Q: The target is an NmrA-like family protein from Actinomycetes, possibly a single domain of it.

Target sequence: MTGVEASGVAWTHLWAGEFMENSALWAEQIRTTGQVRDGYPSSANAAIAMGDIAAVAATVLRQASHAGRTYELTGPQTLTRAERVALIGAALGRPVPYVELTHDDAVAELTPIMGEYAAWYVDGMAQLAAHPQPATTTIEEVTGRPATTFAEWAVQHAGDFR

Starting minibinder: MPYKYLIKLVKDPDTGKVSVEMKFMKKLDDADDDDDRDSYEVLASETTVVLLDDDDDDIEEDIEKLLKALIKLHPIVLKKLFGIN

Predicted complex (target, then binder):
């Protein structure tokens, strides 16, 4: 019996950046052309597996000590976009080239997908190329188990890119 | 980070119901980037209420399915899921 039942309504807030699942943006290109065309191969952040956010959520819902808290979550490793694409290639058993686009061409490539938000998204890639997001350990601290690496995620989800 | 997701979890201990709200938020360019007072514009928001048992061995899987369903409001995911050009 946890203390949650004695405390009334309990809330927890989780802040998260990019999900590893956003790599789905590359899936059709990889399946149809074998490559990725995108901007800012050096843009870097610590993307989070959605399963790890779910693990944090399950933990905080079961343990009263997390009630009333706010957590900022990252994945376990800061990786460049080029490194993430290379890890998808490793999971597929073949190299996947990253064809670097100019800023404007990256915006044009994303516009059919993101519309008016494409320029803002590419500006964010530029910011993360200049100022990479550092990884934290909060997922492991809350759940007691290691966060999923992108390499592990890519193996688990390789079928999305075949 | 130019954007964040805010995931709000609220559990009612009397009923076992859990409210899950997910907001996709664009960071606005404020004068103090190191301050917790950063401003955001909400680009998408979705809330659902589910009944979760404290003894649910599948709670992580159920929450992950919920989060994946809620993220469909994200513009990238919407275009990918529906094939809109």
């Amino acid at each position: 019996m946890t203390g949650v039942e004695a405390s009334g309504v309990a809330w927890t807030h989780l802040w998260a950046g990019e999900f590893m699942e956003n790599s789905a943006l590359w899936a059709e290109q990889i399946r149809t052309t074998g490559q990725v065309r995108d901007g800012y191969p050096s843009s870097a952040n610590a993307a989070i597996a959605m399963g790890d956010i779910a693990a944090v959520a399950a933990t905080v819902l079961r343990q009263a000590s997390h009630a009333g808290r706010t957590y900022e979550l990252t994945g376990p490793q800061t990786l460049t976009r080029a490194e993430r694409v290379a890890l998808i290639g490793a999971a597929l058993g073949r190299p996947v080239p990253y064809v670097e686009l100019t800023h404007d061409d990256a915006v044009a490539e994303l516009t059919p997908i993101m519309g008016e938000y494409a320029a803002w998204y590419v500006d964010g890639m530029a910011q993360l190329a200049a100022h990479p997001q550092p990884a934290t350990t909060t997922i492991e601290e809350v759940t007691g188990r290691p966060a999923t690496t992108f390499a592990e995620w890519a193996v688990q989800h390789a079928g999305d890119f075949r | 980070m130019p954007y964040k997701y805010l995931i709000k979890l609220v559990k009612d201990p009397d009923t076992g119901k859990v409210s899950v709200e997910m907001k996709f938020m664009k960071k606005l360019d404020d004068a103090d980037d190191d301050d917790d007072r950063d401003s955001y514009e909400v680009l998408a928001s979705e809330t659902t209420v589910v009944l979760l048992d404290d003894d649910d061995d599948d709670i992580e899987e159920d929450i992950e399915k919920l989060l994946k369903a809620l993220i469909k409001l994200h513009p990238i995911v919407l275009k990918k899921l529906f094939g809109i050009n």

A: Every structure and binding outcome here is a computed prediction, not a measurement.

Q: In the first trial, if we put lysine in place of the binder's Tyr3 and proline in place of its Ile7, do we lose affinity?

A: Yes, predicted affinity falls sharply, so the starting design remains the current lead. Tyr3 originally rests against the target's Glu18, Trp120 and Tyr121, and Ile7, in the same first strand, pairs its backbone with target Leu14. The new design cannot be placed reliably. Proline lacks the amide hydrogen used in strand pairing, and lysine may suit an aromatic patch poorly, so either could be responsible.

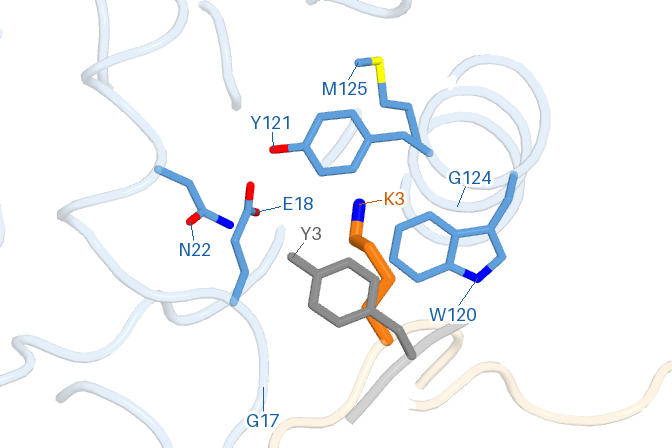
Lysine in place of Tyr3 near target Glu18, Trp120 and Tyr121, with the old side chain gray, the new one orange and target residues blue. Dashes in these pictures mark polar contacts in a single prediction; the text counts only contacts that most of the models share.

Q: Is the binder worse than the current lead with glutamine in place of Met1, phenylalanine in place of Tyr5 and isoleucine in place of Lys8?

A: No, it is predicted to bind about the same, and the lead stands. Gln1 only grazes the target's Glu18, Asn45, Leu128 and Gln133, where methionine sits snugly. Phe5 keeps the backbone bond to target Ala16 and the contact with Phe19, so the tyrosine hydroxyl seems dispensable. Ile8 still meets target His13.

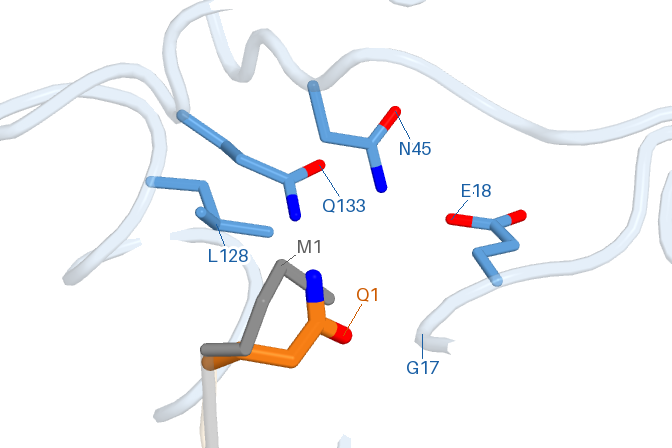
Glutamine in place of Met1, with target Glu18, Asn45, Leu128 and Gln133.

Q: What do phenylalanine in place of Tyr5, arginine in place of Lys26 and alanine in place of Glu60 do to affinity?

A: Nothing meaningful in the prediction, so none is kept. Phe5 preserves tyrosine's contacts, and Arg26, in the second strand, lies against target Trp120 as lysine does. Ala60, in the helix, gives up a salt bridge to target Arg145, which suggests that this pairing is not essential.

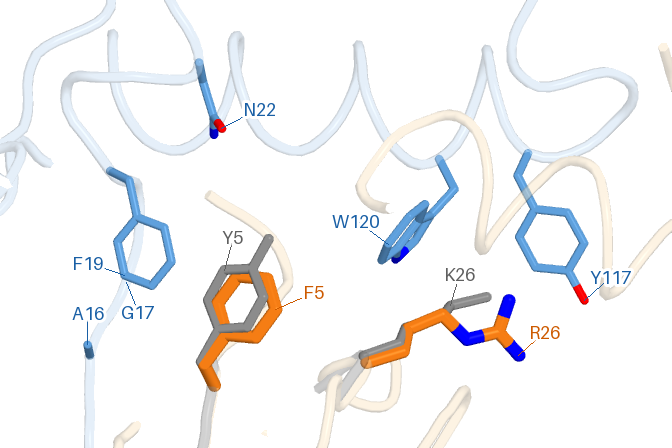
Phenylalanine in place of Tyr5 and arginine in place of Lys26, with target Ala16, Phe19 and Trp120.

Q: Before I order valine in place of Met22, glutamate in place of Lys26 and methionine in place of Leu52, do they hurt binding?

A: No, they are expected to be essentially neutral, and the lead is unchanged. Val22 loses a faint contact with target Phe19, while Met52 settles more fully against target Leu61. Glu26 stays beside target Trp120 and adds a hydrogen bond to it, so this position appears to accept either charge.

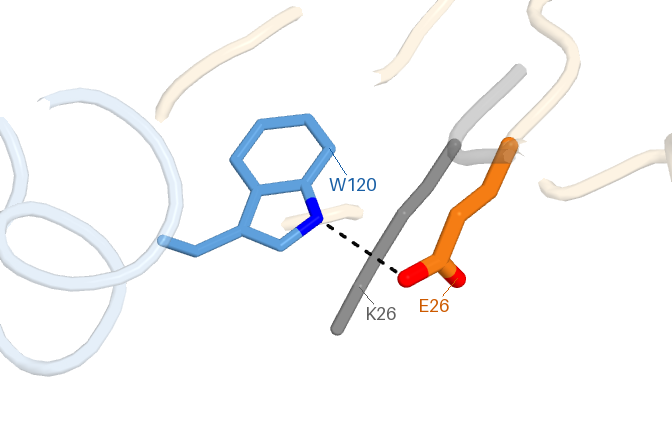
Glutamate in place of Lys26, with target Trp120.

Q: If we put serine in place of Lys4 and valine in place of Leu9, do we lose affinity?

A: Yes, modelled affinity falls, and both are dropped. Ser4 still touches target Trp15 but loses lysine's salt bridge to Glu72. Val9 keeps its backbone pairing with target Thr12, but meets Leu61 instead of Leu14 and Ala57. Shorter side chains on this strand probably fit the surface less fully, though the two effects cannot be separated.

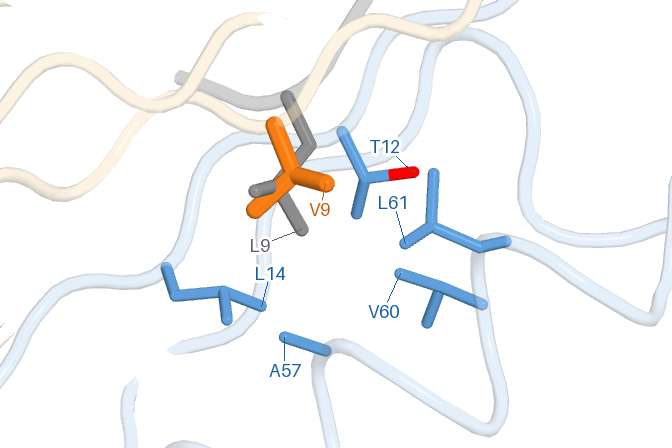
Valine in place of Leu9, with target Thr12, Leu14, Ala57 and Leu61.

Q: Is the binder worse than the current lead with arginine in place of Lys4 and arginine in place of Ile63?

A: No, it is predicted to bind far better, and this becomes the current lead. Arg4 lies against target Trp15 and also Ala16, though without the Glu72 salt bridge in this model. In the helix, Arg63 contacts target Ala54 and Ala55, whereas isoleucine meets Ala54, Ala57 and Ala58.

The pose shifts, bringing the binder's Pro2 against target Leu128 and its Ile7 against target Leu14. Arginine's long chain can lie along a surface while its charge stays exposed, which may favor this seating. The contacts do not fully explain so large a gain, and neither replacement can claim it alone.

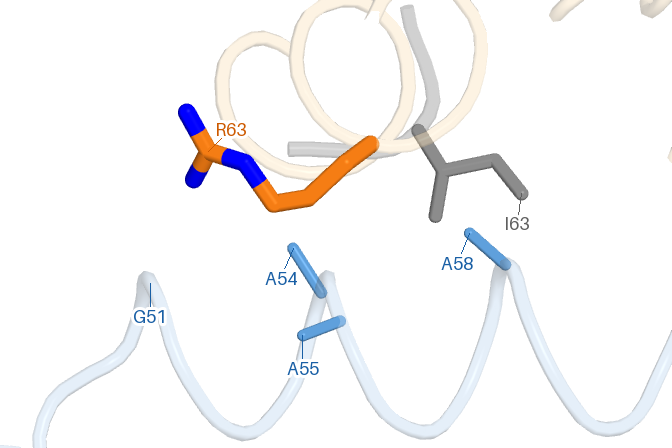
Arginine in place of Ile63 near target Ala54, Ala55 and Ala58, with the old binder laid onto the new pose.

Q: What do tyrosine in place of Phe24, leucine in place of Asp58 and phenylalanine in place of Leu67 do to affinity?

A: Predicted affinity holds steady, so the lead stays. Tyr24 keeps a ring against target Trp120, and Leu58, like aspartate, only brushes target Arg62. Phe67 covers the same target residues as leucine, Met50 and Gly51, so its extra bulk seems to find nothing new.

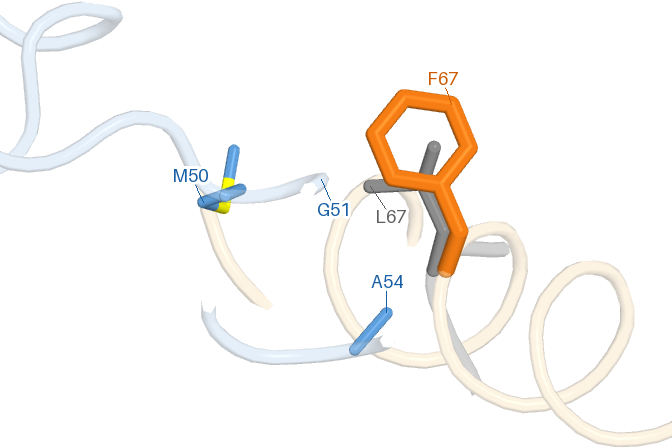
Phenylalanine in place of Leu67, with target Met50, Gly51 and Ala54.

Q: Would ordering leucine in place of Lys26 and tyrosine in place of His74 hurt binding?

A: No, the pair is computed to be neutral and is left behind. Leu26 still meets target Trp120, suggesting that a stretch of carbon chain is enough there. Tyr74, in the helix, loses contact with target Glu21 but otherwise stands in for histidine, touching Phe19 and Met50 and hydrogen bonding to Asn22.

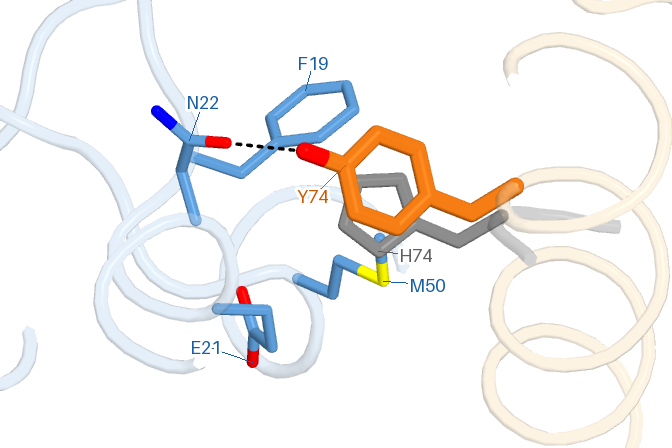
Tyrosine in place of His74, with target Phe19, Glu21, Asn22 and Met50.

Q: If we put phenylalanine in place of Tyr3, valine in place of Met25 and glycine in place of Asp56, do we lose affinity?

A: No, predicted affinity is kept, as is the lead. Phe3 gives up hydrogen bonds to target Asn22 and Tyr121 but stays against Glu18, Trp120 and Tyr121, so packing probably matters more than the hydroxyl. Val25 no longer reaches target Trp15. Gly56 retains the bond to target Arg62, which uses the binder's backbone.

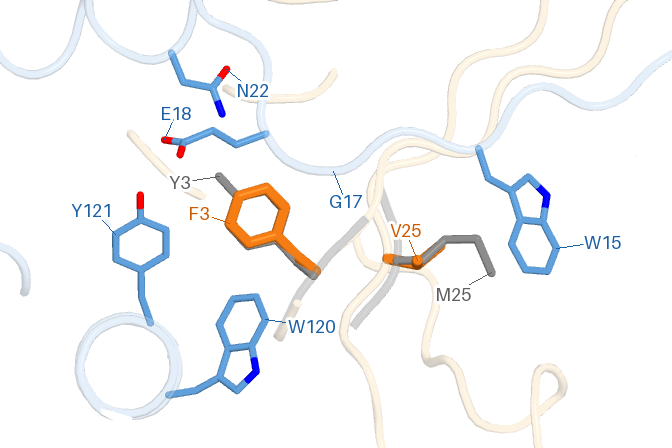
Phenylalanine in place of Tyr3 and valine in place of Met25, with target Trp15, Glu18, Trp120 and Tyr121.

Q: Is the binder worse than the current lead with leucine in place of Asp35, glutamate in place of Arg37 and valine in place of Leu81?

A: No, it is predicted to bind better, and all three join the current lead. Asp35, in a loop, has no stable partner, whereas Leu35 nestles against target Trp15, Thr70 and Glu72. Glu37 keeps the contact with target Trp15, although it sits near the like charge of Glu5. Val81 still touches target Tyr117. Trading an acid for a nonpolar group beside a tryptophan and a glutamate is a plausible source of the gain, but it is not tested alone.

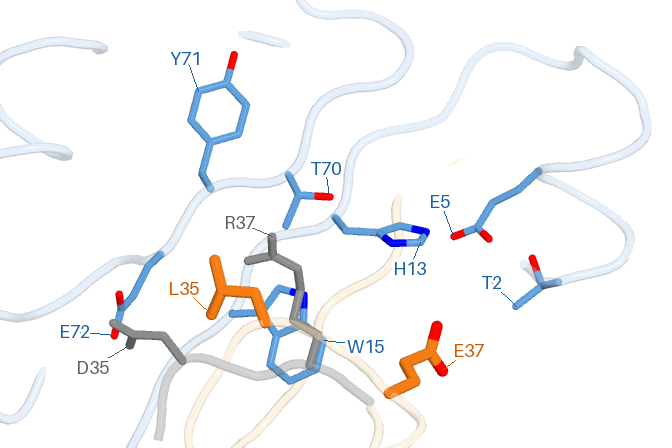
Leucine in place of Asp35 and glutamate in place of Arg37 near target Glu5, Trp15, Thr70 and Glu72, with the old binder laid onto the new pose.

Q: What do leucine in place of Lys11, glutamate in place of Asp34 and alanine in place of Asp38 do to affinity?

A: Nothing meaningful is predicted, and the lead holds. Lys11, in the first strand, touches target Leu61 and hydrogen bonds to its backbone. Leu11 instead pairs its backbone with target Ala10, perhaps an even exchange. In the loop, position 34 only skims target Trp15 and position 38 has no lasting contact, before or after.

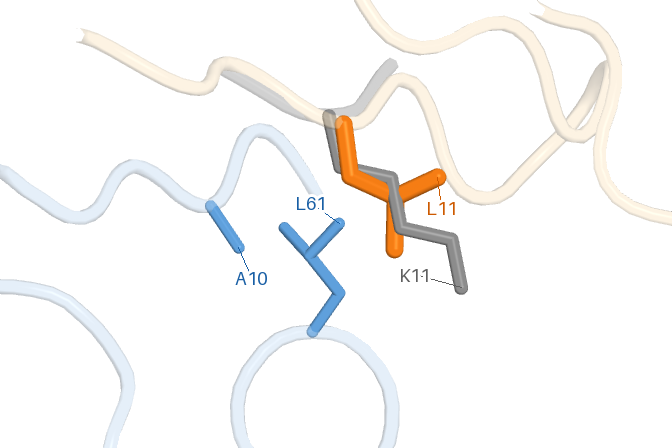
Leucine in place of Lys11, with target Ala10 and Leu61.

Q: Before I order leucine in place of Lys11, glutamate in place of Asp34 and proline in place of Asp56, do they hurt binding?

A: No, they are modelled as neutral and are not adopted. Leu11 now both pairs with target Ala10 and touches Leu61, while Glu34 remains marginal. Pro56 leans on target Arg62 without the backbone bond, and the binder's Asp53 supplies one instead, so this loop seems adaptable.

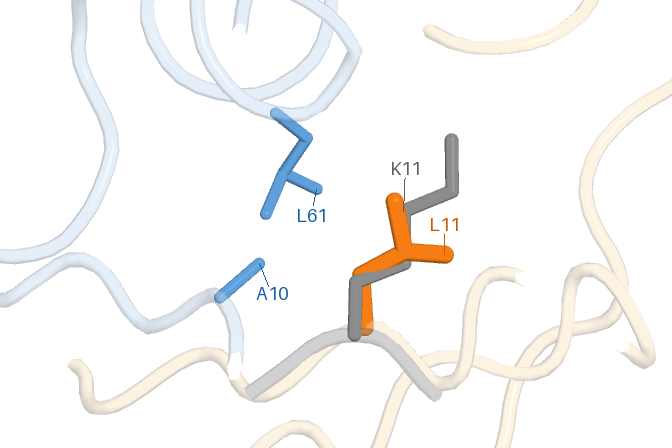
Leucine in place of Lys11, with target Ala10 and Leu61.

Q: If we put glutamate in place of Pro13, alanine in place of Thr48 and proline in place of Asp56, do we lose affinity?

A: No, computed affinity is about the same, leaving the lead in place. Pro13 and Thr48 have no consistent target partners; Glu13 merely grazes target His66, and Ala48 gains nothing. Pro56 keeps the backbone bond to target Arg62 here, again suggesting that the aspartate side chain is unnecessary.

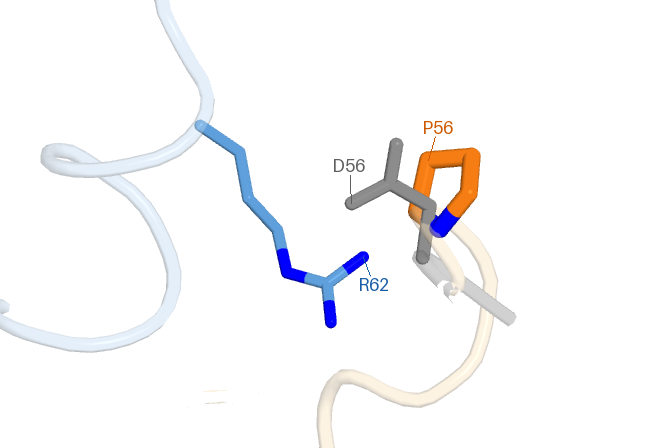
Proline in place of Asp56, with target Arg62.

Q: Is the binder worse than the current lead with phenylalanine in place of Tyr3, lysine in place of Arg4 and phenylalanine in place of Lys11?

A: No, predicted binding is similar, and the lead stays. Phe3 keeps tyrosine's neighbors, and Phe11 trades its bond to target Leu61 for pairing with Ala10. In the current lead, Arg4 does form a salt bridge with target Glu72; Lys4 preserves it but loses contact with Trp15 and Ala16. Either basic residue therefore seems workable.

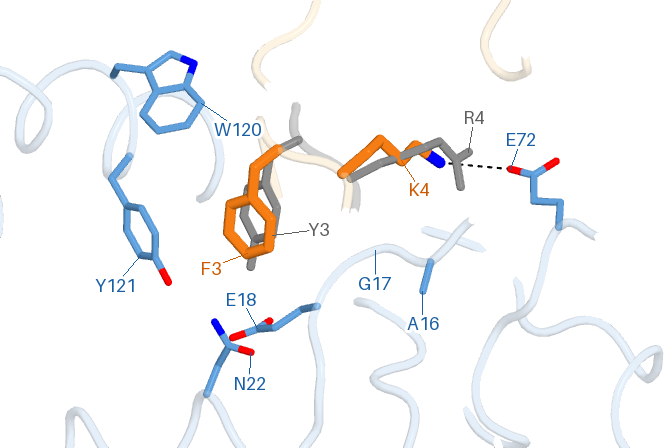
Phenylalanine in place of Tyr3 and lysine in place of Arg4, with target Ala16, Glu72, Trp120 and Tyr121.

Q: What do glutamate in place of Pro13 and serine in place of Ile71 do to affinity?

A: Modelled affinity hardly moves, so neither is kept. Position 13 stays clear of the target. In this pose Ile71 has only a glancing contact with target Met50, as does serine, so there is probably little to lose.

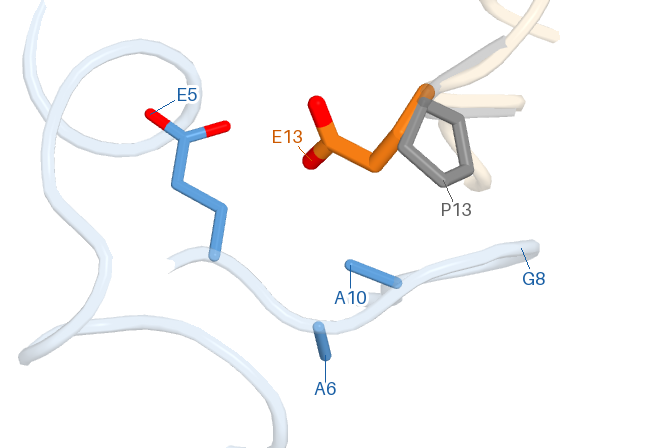
Glutamate in place of Pro13, with target Glu5, Ala6, Gly8 and Ala10.

Q: Would ordering isoleucine in place of Tyr3, methionine in place of Tyr5 and methionine in place of Ile59 hurt binding?

A: No, the expected effect is neutral, and the lead stands. Ile3 loses target Glu18 but keeps Trp120 and Tyr121. Met5 retains the backbone bond to target Ala16 and the contact with Phe19, so nonpolar bulk apparently serves at both positions without a ring. Met59, like isoleucine, meets target Ala58, Thr59 and Arg62.

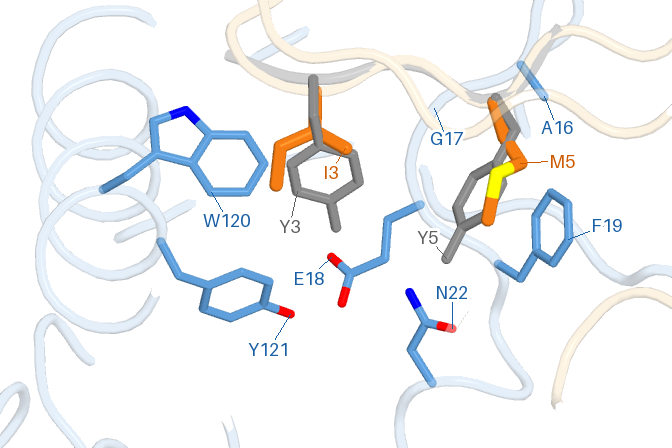
Isoleucine in place of Tyr3 and methionine in place of Tyr5, with target Ala16, Phe19, Trp120 and Tyr121.

Q: If we put leucine in place of Met25 and proline in place of Asp56, do we lose affinity?

A: No, affinity is predicted to hold, and the lead is unchanged. Leu25 preserves the nonpolar contact with target Trp15. Pro56 drifts to the edge of target Arg62, while the backbone of the binder's Asp55 takes up the hydrogen bond.

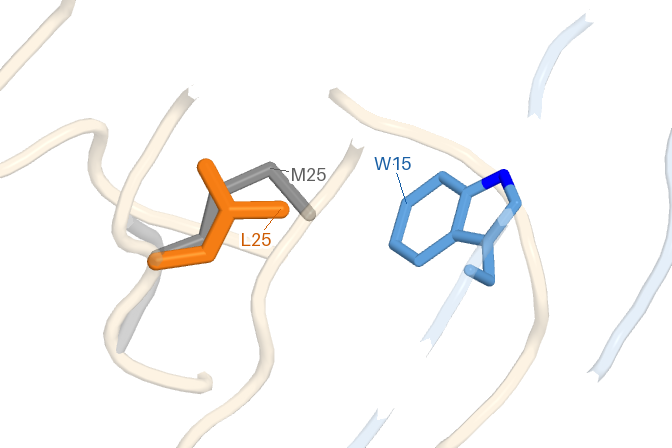
Leucine in place of Met25, with target Trp15.

Q: Is the binder worse than the current lead with leucine in place of Lys11 and proline in place of Asp56?

A: No, it is predicted to bind about the same, so neither is adopted. Leu11 touches target Leu61 without lysine's hydrogen bond. Pro56 rests against target Arg62, whose backbone partner becomes the binder's Asp53. Neither original side chain appears essential.

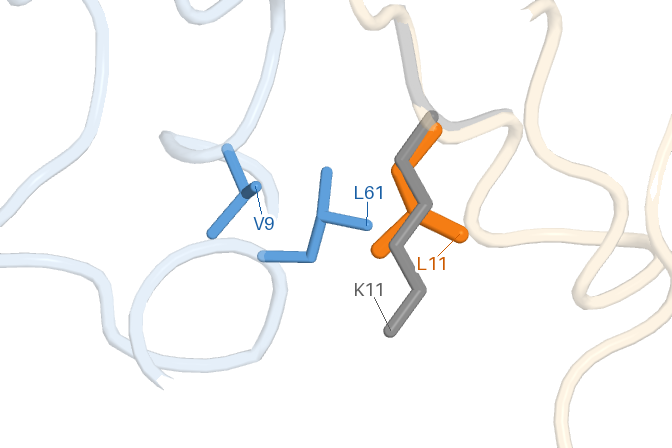
Leucine in place of Lys11, with target Val9 and Leu61.

Q: Which design comes out best overall?

A: The current lead, with a confidently modelled interface and far better predicted binding than the start. It carries arginine in place of both Lys4 and Ile63, leucine in place of Asp35, glutamate in place of Arg37 and valine in place of Leu81.

Final sequence: MPYRYLIKLVKDPDTGKVSVEMKFMKKLDDADDDLDEDSYEVLASETTVVLLDDDDDDIEEDREKLLKALIKLHPIVLKKVFGIN

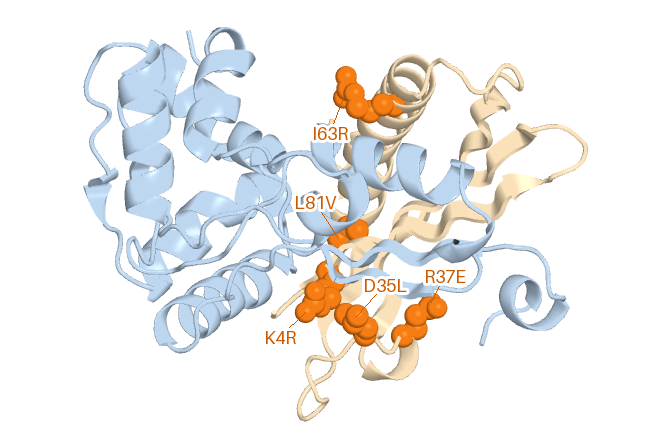
The final complex, with the target pale blue, the binder pale orange and side chains that differ from the start as orange spheres.

Q: What does this target want from a binder?

A: The predictions favor an intact first strand, with binder positions 5, 7 and 9 pairing with target Ala16, Leu14 and Thr12. They favor sizeable nonpolar side chains at position 3 against target Trp120 and Tyr121, at 5 against Phe19, and at 9, where leucine reaches Leu14 and Ala57. Position 4 suits arginine or lysine near target Glu72.

In the binder's helix, the favored design sets Arg63, Leu66, Leu67 and Leu70 along the target's helix from Met50 to Leu61. It also brings the loop residue Leu35 against target Trp15. Binder positions 11, 26 and 56 tolerate varied chemistry.

The combinations the predictions disfavor are lysine at 3 with proline at 7, and serine at 4 with valine at 9, so avoid disrupting that strand's pairing or trimming its anchoring side chains.